# Substitutions in a nanobody against an SCP2 domain

The target is an SCP2 domain-containing protein from Desulfuromonadia.

Target sequence: MVEKIFATLEQHYQPGCVNEPVTFYFSIGAVKRTVFLQKDACRVELGRTVAEADCVCKMEENFFLKIWNDGYRPGLKDFLSGAIKSNDPQRLKLFLAAFGKGE

Starting nanobody, numbered sequentially along the chain: QVQLVESGGGLVQSGDSLRLSCTASGRTDLIDVMGWYRQAPGKRRELVADITRDGTLFYADSVKGRFTISRDNTKDTVYLQMNSLKPEDTAVYYCNAELKDTVDDYWGKGTQVTVSS

The predicted pose of the binder on its target:
């Protein structure tokens, strides 16, 4: 399921969501993807293909699916409990908005 | 924190085999995923194979059936058996370790694999 979401991610990108390139690394259970967002394009690569992504997000597959499919948005409790780990939660919001999953 | 030391690279001919090893030291109790990436000249680093602590495997399509990853948690070591090597497999191979509880991950210095035709 998560693999399929990232396999089709490029087709669902909403151009214009970023002014400058932004790089994400997602570690979601067994699924590892690096996502490059540019003003007019999105690219997805397998694994962690950059030394320092702007935003790193780590979580289990079921937690990501709650966010992606069910509209759940992580709060402080989720970061404190370790259900999601990230160096930049605000960029996760940007990512979700870029694929029509904004609030 | 975590240090990774690779070994086993070298110069071989097409069709040969090599076995890479990577041993972790330091806070190895925090490591969830260990794996191998490779980077050819002028190309971006790509994931080759990884394995979780509980044994879940991943292989890139380009190496399926030829490469086998395995892990010995008692030695904190991951192995990559590379069979039927092709010139396209020529790259620096990097060991990677991902921690479950933080955003940190760690890389080895790399070991060169060169496959001549």
């Amino acid at each position: 399921m998560v693999e399929k979401i990232f396999a089709t991610l490029e087709q669902h990108y909403q151009p214009g969501c970023v002014n400058e390139p932004v790089t994400f690394y997602f570690s979601i259970g067994a699924v590892k993807r690096t996502v490059f967002l540019q003003k007019d394009a999105c690219r997805v690569e397998l694994g962690r293909t950059v030394a320092e992504a702007d935003c790193v997000c780590k979580m289990e597959e079921n937690f990501f699916l709650k966010i992606w499919n069910d509209g759940y948005r992580p709060g402080l409790k989720d970061f404190l409990s370790g259900a999601i780990k990230s160096n930049d939660p605000q960029r996760l919001k940007l990512f979700l908005a870029a694929f029509g999953k904004g609030e | 924190q975590v240090q990774l030391v690779e070994s086993g690279g070298g110069l071989v001919q097409s069709g040969d085999s090599l076995r890479l090893s990577c041993t972790a030291s330091g806070r190895t109790d925090l490591i969830d995923v260990m794996g191998w990436y490779r980077q050819a000249p002028g190309k971006r680093r790509e994931l080759v194979a990884d394995i979780t602590r509980d044994g879940t495997l991943f292989y890139a399509d380009s190496v399926k059936g030829r490469f086998t990853i395995s892990r010995d948690n008692t030695k904190d070591t991951v192995y990559l058996q590379m069979n039927s090597l092709k010139p396209e497999d020529t790259a620096v191979y990097y060991c990677n370790a991902e921690l479950k509880d933080t955003v940190d991950d760690y890389w080895g210095k790399g070991t060169q694999v060169t496959v001549s035709s």

Every structure and outcome here is a computed prediction, not a laboratory measurement.

## Design 1

Which way does predicted affinity move when the binder has tryptophan in place of Thr52 and glutamate in place of Lys100?

Result: Upward, and this becomes the baseline. In CDR2, Thr52 has no lasting contact, whereas Trp52 lies against target Lys32 and Gly47. In CDR3, Glu100 loses Lys100's backbone hydrogen bond to target Lys85. The binder shifts, and its Asp32 gains a salt bridge to target Lys32. The large ring plausibly fills space that threonine cannot, though neither substitution is tested alone.

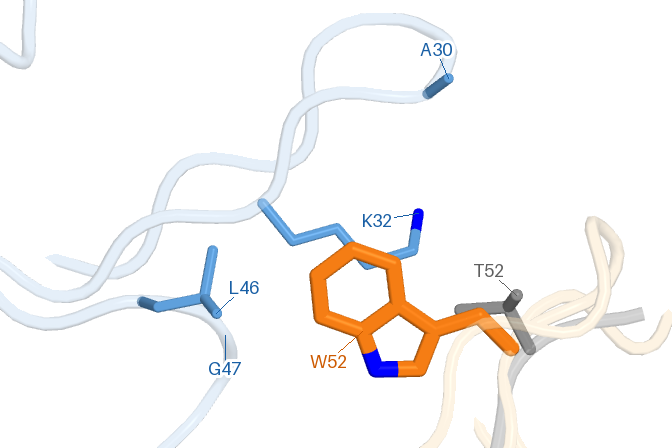
Tryptophan (orange) in place of Thr52 (gray, old binder overlaid on the new pose), with target Ala30, Lys32, Leu46 and Gly47 in blue. The close-ups each come from a single predicted structure, whose polar contacts are dashed; the description keeps to bonds found in a majority of the models.

## Design 2

Is binding predicted to be better or worse than the baseline's with serine in place of Thr102?

Result: Far worse, so the baseline stands. This CDR3 position keeps its backbone hydrogen bond to target Lys58, but the binder moves and its Asp32 loses the salt bridge to target Lys32. Threonine's extra methyl group may help hold the loop in shape.

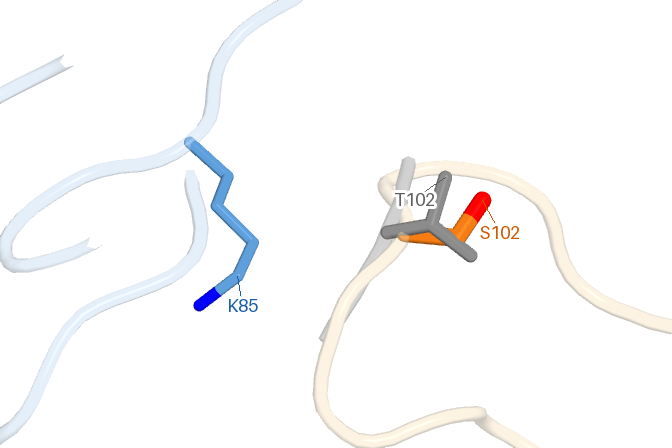
Serine in place of Thr102, near target Lys85.

## Design 3

Do tryptophan in place of Phe58 and threonine in place of Glu100 compromise recognition of the target?

Result: Yes, predicted recognition is severely compromised. In CDR2, Phe58 rests on target Leu46 and Thr49, while Trp58 keeps only Leu46. Thr100 gains a backbone hydrogen bond to target Lys85. The bigger ring may fit poorly, but these modest changes hardly explain so large a drop.

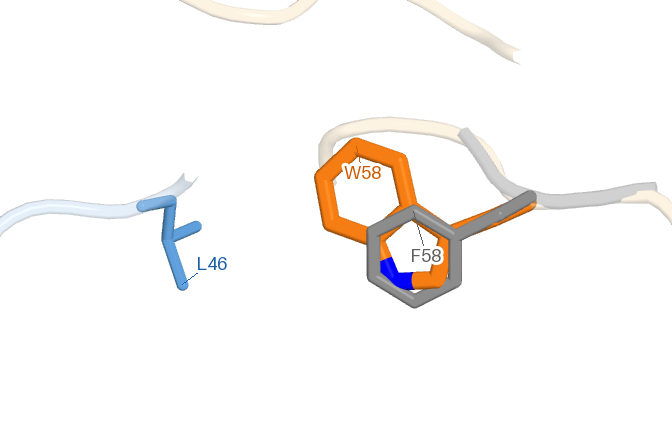
Tryptophan in place of Phe58, beside target Leu46, with the old binder overlaid on the new pose.

## Design 4

Would leucine in place of Val33 and tyrosine in place of Asp101 disrupt binding?

Result: Yes, predicted binding is badly disrupted. In the baseline, Val33 of CDR1 sits against target Lys32, and Asp101 of CDR3 grazes target Lys85. The variant cannot be placed reliably on the target, so crowding by the larger side chains is only a guess.

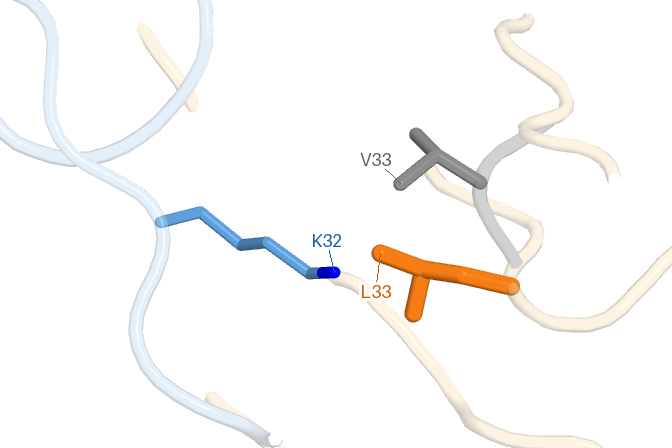
Leucine in place of Val33, beside target Lys32.

## Design 5

How would serine in place of Leu30 and leucine in place of Asp105 change engagement with the target?

Result: They strengthen predicted engagement, and both join the baseline. Position 30 in CDR1 has no persistent contact before or after. In CDR3, Leu105 trades aspartate's salt bridge with target Arg48 for packing against that residue. The binder's framework Tyr37 also gains packing on target Arg48 and hydrogen bonds to the target backbone at Arg48 and Val50. Arginine offers a hydrocarbon stem as well as a charge, which may suit leucine, although Ser30 could contribute indirectly.

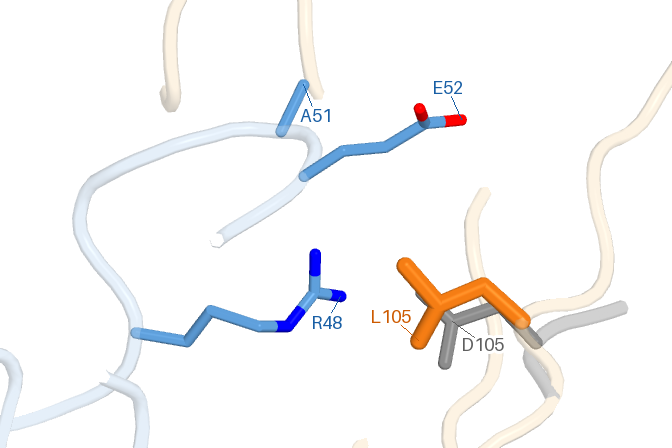
Leucine in place of Asp105, with target Arg48, Ala51 and Glu52.

## Design 6

What verdict would you give alanine in place of Val103 together with glutamate in place of Leu105?

Result: Unfavourable; predicted binding falls steeply. The baseline's Val103, in CDR3, nestles against target Val56, Lys85 and Ser86, and its Leu105 against target Arg48. No dependable arrangement emerges for the variant. Both substitutions remove nonpolar surface, a plausible cause.

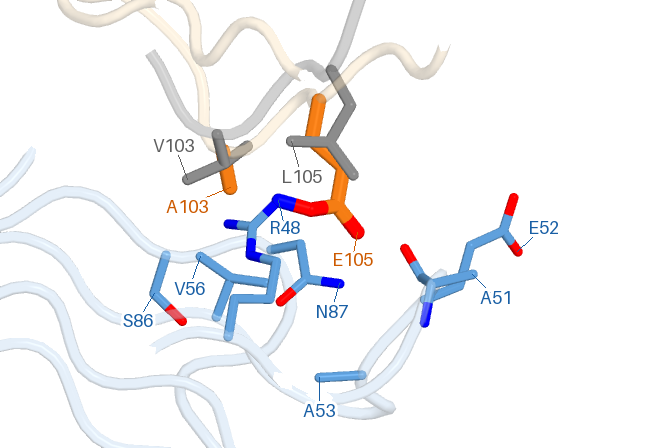
Alanine in place of Val103 and glutamate in place of Leu105, with target Arg48, Glu52, Val56 and Ser86.

## Design 7

In which direction does predicted affinity move with asparagine in place of Val103?

Result: Sharply downward. Valine's packing on target Val56, Lys85 and Ser86 gives way to a complex too uncertain to read. Asparagine is fairly close in size but polar, suggesting that this patch prefers a hydrophobic side chain.

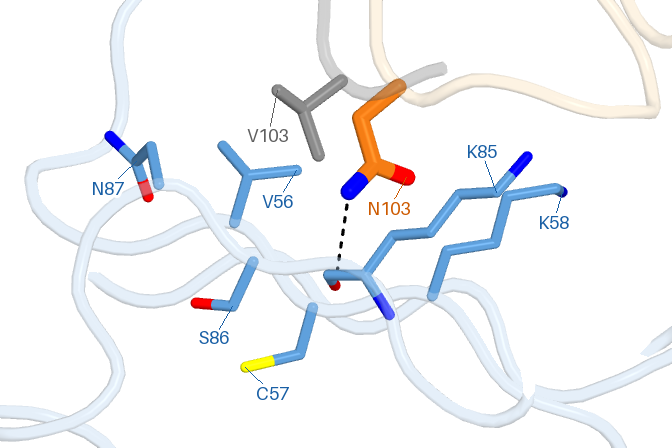
Asparagine in place of Val103, with target Val56, Lys58, Lys85 and Ser86.

## Design 8

Does tyrosine in place of Val103 leave predicted binding better or worse?

Result: Much worse. Tyr103 keeps valine's contacts with target Val56, Lys85 and Ser86 and adds target Asn87, so the contacts alone do not explain the loss. With alanine and asparagine also in losing designs, the site seems to want something both compact and nonpolar, yet large enough to fill it.

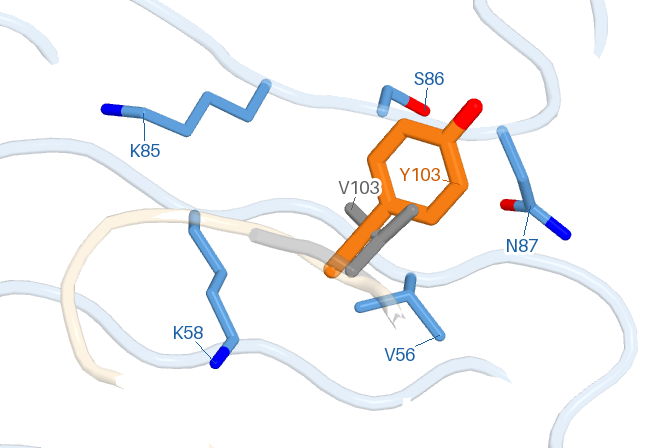
Tyrosine in place of Val103, with target Val56, Lys85, Ser86 and Asn87.

## Design 9

Do leucine in place of Trp52 and valine in place of Phe58 compromise recognition?

Result: Yes, modelled recognition suffers greatly. The baseline's Trp52 covers target Lys32, Leu46 and Gly47, while Leu52 meets only target Ala30. Val58 loses phenylalanine's hold on target Leu46 and Thr49. The binder repositions, its Asp32 pairing with target Lys58 instead of Lys32. The smaller side chains probably cannot span the surface that the rings cover.

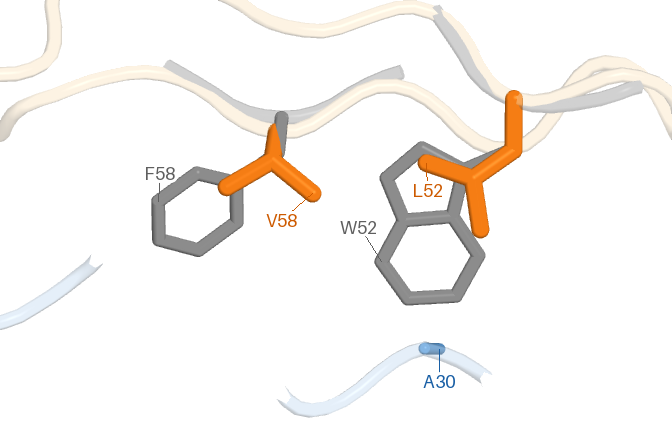
Leucine in place of Trp52 and valine in place of Phe58, with target Ala30 and the old binder overlaid on the new pose.

## Design 10

Would glutamine in place of Leu105 disrupt binding?

Result: Yes, computed binding is strongly disrupted. Gln105 still leans on target Arg48, but binder Asp32 loses its salt bridge to target Lys32, and binder Trp52 and Phe58 lose target Gly47 and Thr49, respectively. This lone substitution shows that position 105 matters to the prediction, perhaps because leucine's nonpolar fit helps seat the whole binder.

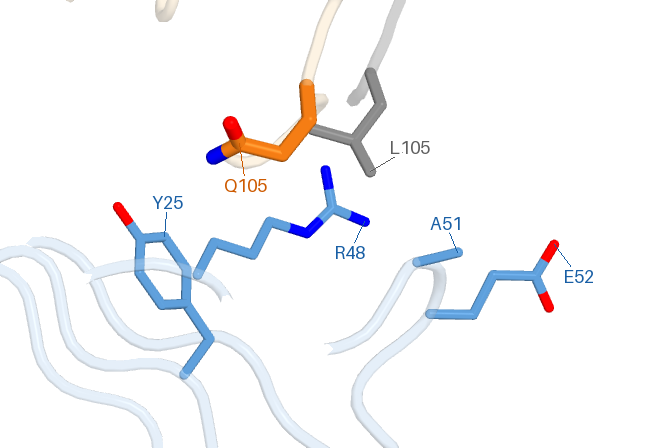
Glutamine in place of Leu105, with target Tyr25, Arg48, Ala51 and Glu52.

## Design 11

How would serine in place of Phe58 and methionine in place of Leu105 change engagement?

Result: They greatly weaken predicted engagement. Ser58 gives up the packing on target Leu46 and Thr49. Met105 retains target Arg48 and also reaches target Tyr25, while binder Val33 parts from target Lys32. Losing the ring is a likely cost, but methionine's share cannot be separated.

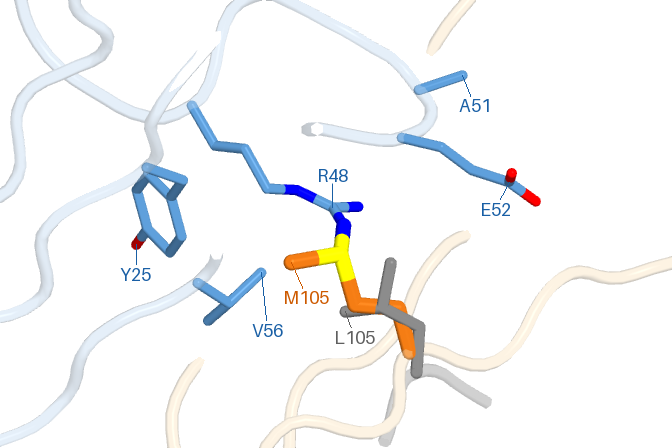
Methionine in place of Leu105, with target Tyr25, Arg48, Ala51 and Val56.

## Design 12

What is your verdict on tyrosine in place of both Glu98 and Leu105?

Result: Unfavourable; expected binding drops a long way. Glu98 in CDR3 hydrogen-bonds to target Tyr25 and forms salt bridges with target Arg48 and Lys58. Tyr98 merely rests on Arg48, Tyr105 moves from that arginine to target Glu52, and the binder shifts. A neutral ring cannot balance those positive charges, which probably explains part of the loss.

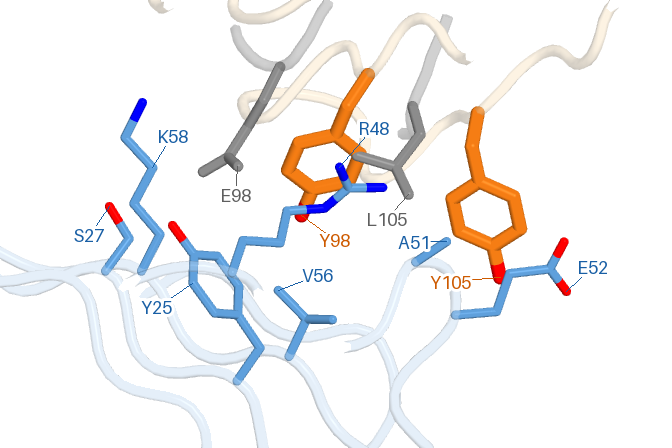
Tyrosine in place of both Glu98 and Leu105, with target Tyr25, Arg48, Glu52 and Lys58.

## Design 13

Which way does predicted affinity go with isoleucine in place of Glu98 and glutamine in place of Asp101?

Result: Far downward. The variant has no trustworthy placement from which to read contacts. Asp101 only brushes target Lys85, whereas Glu98 bridges target Arg48 and Lys58, so losing the latter acid is the likelier cause. However, Asp101 is also replaced in design 4 and may matter too.

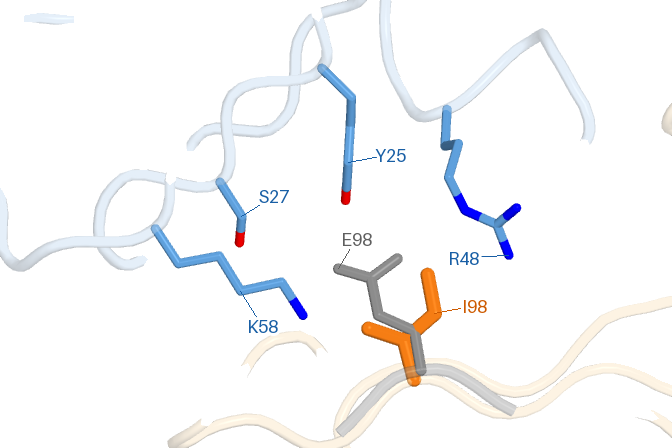
Isoleucine in place of Glu98, overlaid on the earlier design's pose, with target Tyr25, Ser27, Arg48 and Lys58.

## Design 14

Is modelled binding better or worse with asparagine in place of the binder's Asp32?

Result: Far worse. The salt bridge from this CDR1 residue to target Lys32 disappears, and Asn32 only skims target Ser27 and Lys32. Binder Tyr37 also loses its hydrogen bond to the backbone of target Val50. Asparagine has nearly aspartate's shape, so the negative charge appears to be what counts.

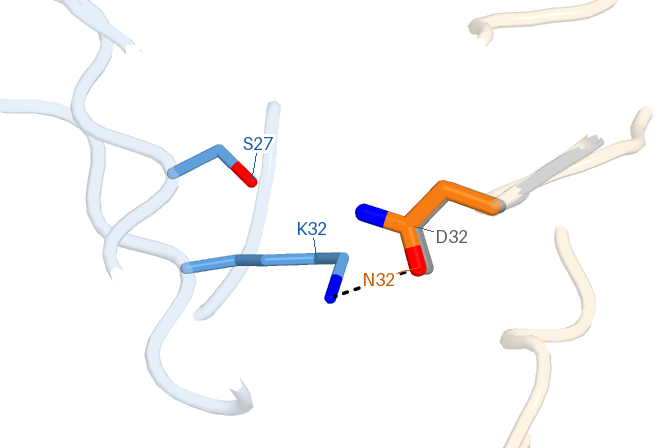
Asparagine in place of Asp32, with target Ser27 and Lys32.

## Design 15

Do aspartate in place of Asn96 and arginine in place of Glu98 compromise recognition?

Result: Yes, predicted recognition is heavily compromised. In the baseline, Asn96 of CDR3 hydrogen-bonds to target Arg48, and Glu98 pairs with target Arg48 and Lys58. The variant yields no convincing complex. Arg98 would presumably be repelled by those basic residues, and the new acid at 96 does not rescue the design.

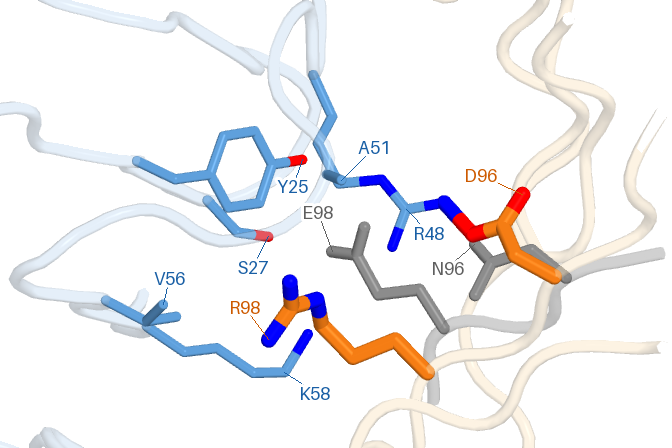
Aspartate in place of Asn96 and arginine in place of Glu98, with target Tyr25, Arg48, Ala51 and Lys58.

## Design 16

Would arginine in place of Asp32 and serine in place of Asp54 disrupt binding?

Result: Yes, predicted binding is severely disrupted, and the binder's position becomes uncertain. Asp54 in CDR2 scarcely meets target Ala30, while Asp32 pairs with target Lys32. Reversing that charge is the likelier cause, since merely neutralizing it is costly in design 14.

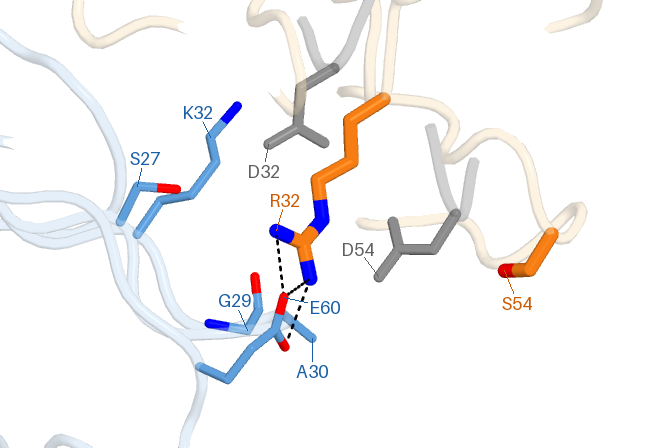
Arginine in place of Asp32 and serine in place of Asp54, with target Ser27, Ala30, Lys32 and Glu60.

## Design 17

How would glutamate in place of Asp54 and alanine in place of Glu100 change engagement?

Result: They leave predicted engagement about the same, and neither is kept. Position 54 grazes target Ala30 either way. Glu100 brushes target Lys58, and Ala100 brushes target Lys58 and Lys85. Both positions seem peripheral, which hints that Trp52 drives the gain in design 1.

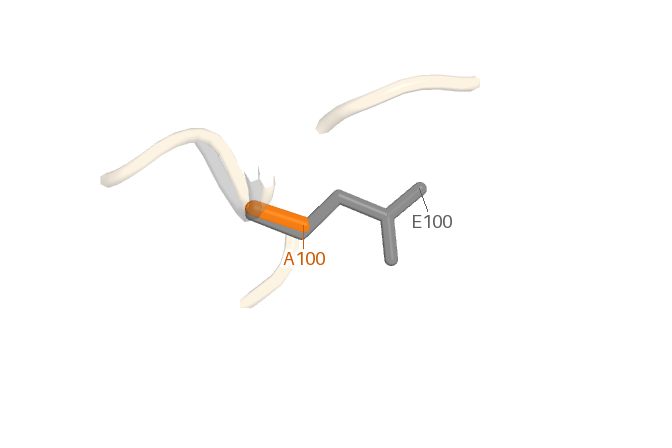
Alanine in place of Glu100, with no target residue near enough to draw.

## Design 18

What verdict would you give isoleucine in place of Met34?

Result: Favourable; predicted binding goes up, and Ile34 joins the baseline. Neither side chain at this CDR1 position makes lasting target contact, and binder Tyr37 loses its hydrogen bond to the backbone of target Val50, so contacts do not explain the gain. This position usually faces a nanobody's core, where isoleucine might steady neighbouring Asp32 and Val33.

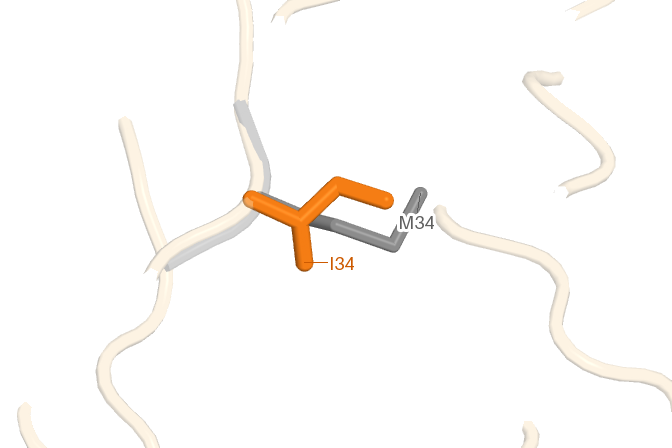
Isoleucine in place of Met34, with no target residue close enough to show.

## Design 19

In which direction does predicted affinity move with tyrosine in place of Trp52 and serine in place of Thr102?

Result: Steeply downward, and the baseline stands. Tyr52 keeps target Lys32 but loses Gly47, and binder Leu47 parts from target Thr49. Ser102 retains the backbone hydrogen bond to target Lys58. Because Ser102 alone is very costly in design 2, the smaller ring cannot be assigned the blame.

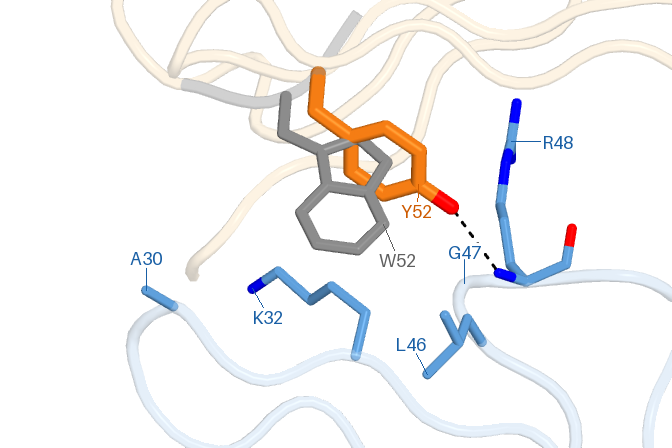
Tyrosine in place of Trp52, with target Ala30, Lys32, Leu46 and Gly47.

## What this target wants

The best overall is design 18, predicted to bind far better than the starting nanobody. It carries the new residues Ser30, Ile34, Trp52, Glu100 and Leu105.

Final sequence: QVQLVESGGGLVQSGDSLRLSCTASGRTDSIDVIGWYRQAPGKRRELVADIWRDGTLFYADSVKGRFTISRDNTKDTVYLQMNSLKPEDTAVYYCNAELEDTVDLYWGKGTQVTVSS

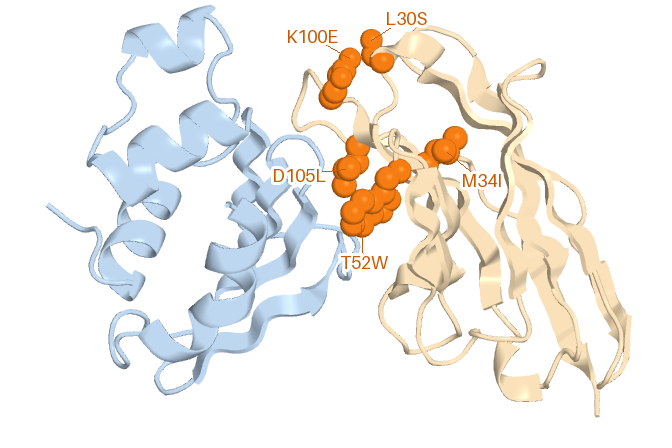
The final complex, with the target pale blue, the binder pale orange and the side chains that differ from the start as orange spheres.

The predictions favour acids facing the target's basic residues: binder Asp32 against target Lys32, and binder Glu98 against target Arg48 and Lys58, with a hydrogen bond to target Tyr25. Binder Tyr37 and Asn96 add hydrogen bonds to target Arg48, while binder Leu99 and Thr102 make backbone hydrogen bonds to target Lys58.

Around these, they favour well-sized hydrophobic side chains: Trp52 on target Lys32 and Gly47, Phe58 on target Leu46, compact Val103 on target Val56 and the Lys85 loop, and Leu105 on target Arg48, even though an acid at 105 can form a salt bridge. Ile34 and Thr102 are also preferred, perhaps for loop shape.

They disfavour neutralizing Asp32, putting a polar or bulky residue at 103, a polar one at 105, or serine at 102. Designs replacing Glu98 or Phe58 also fare much worse, though always with a second substitution present.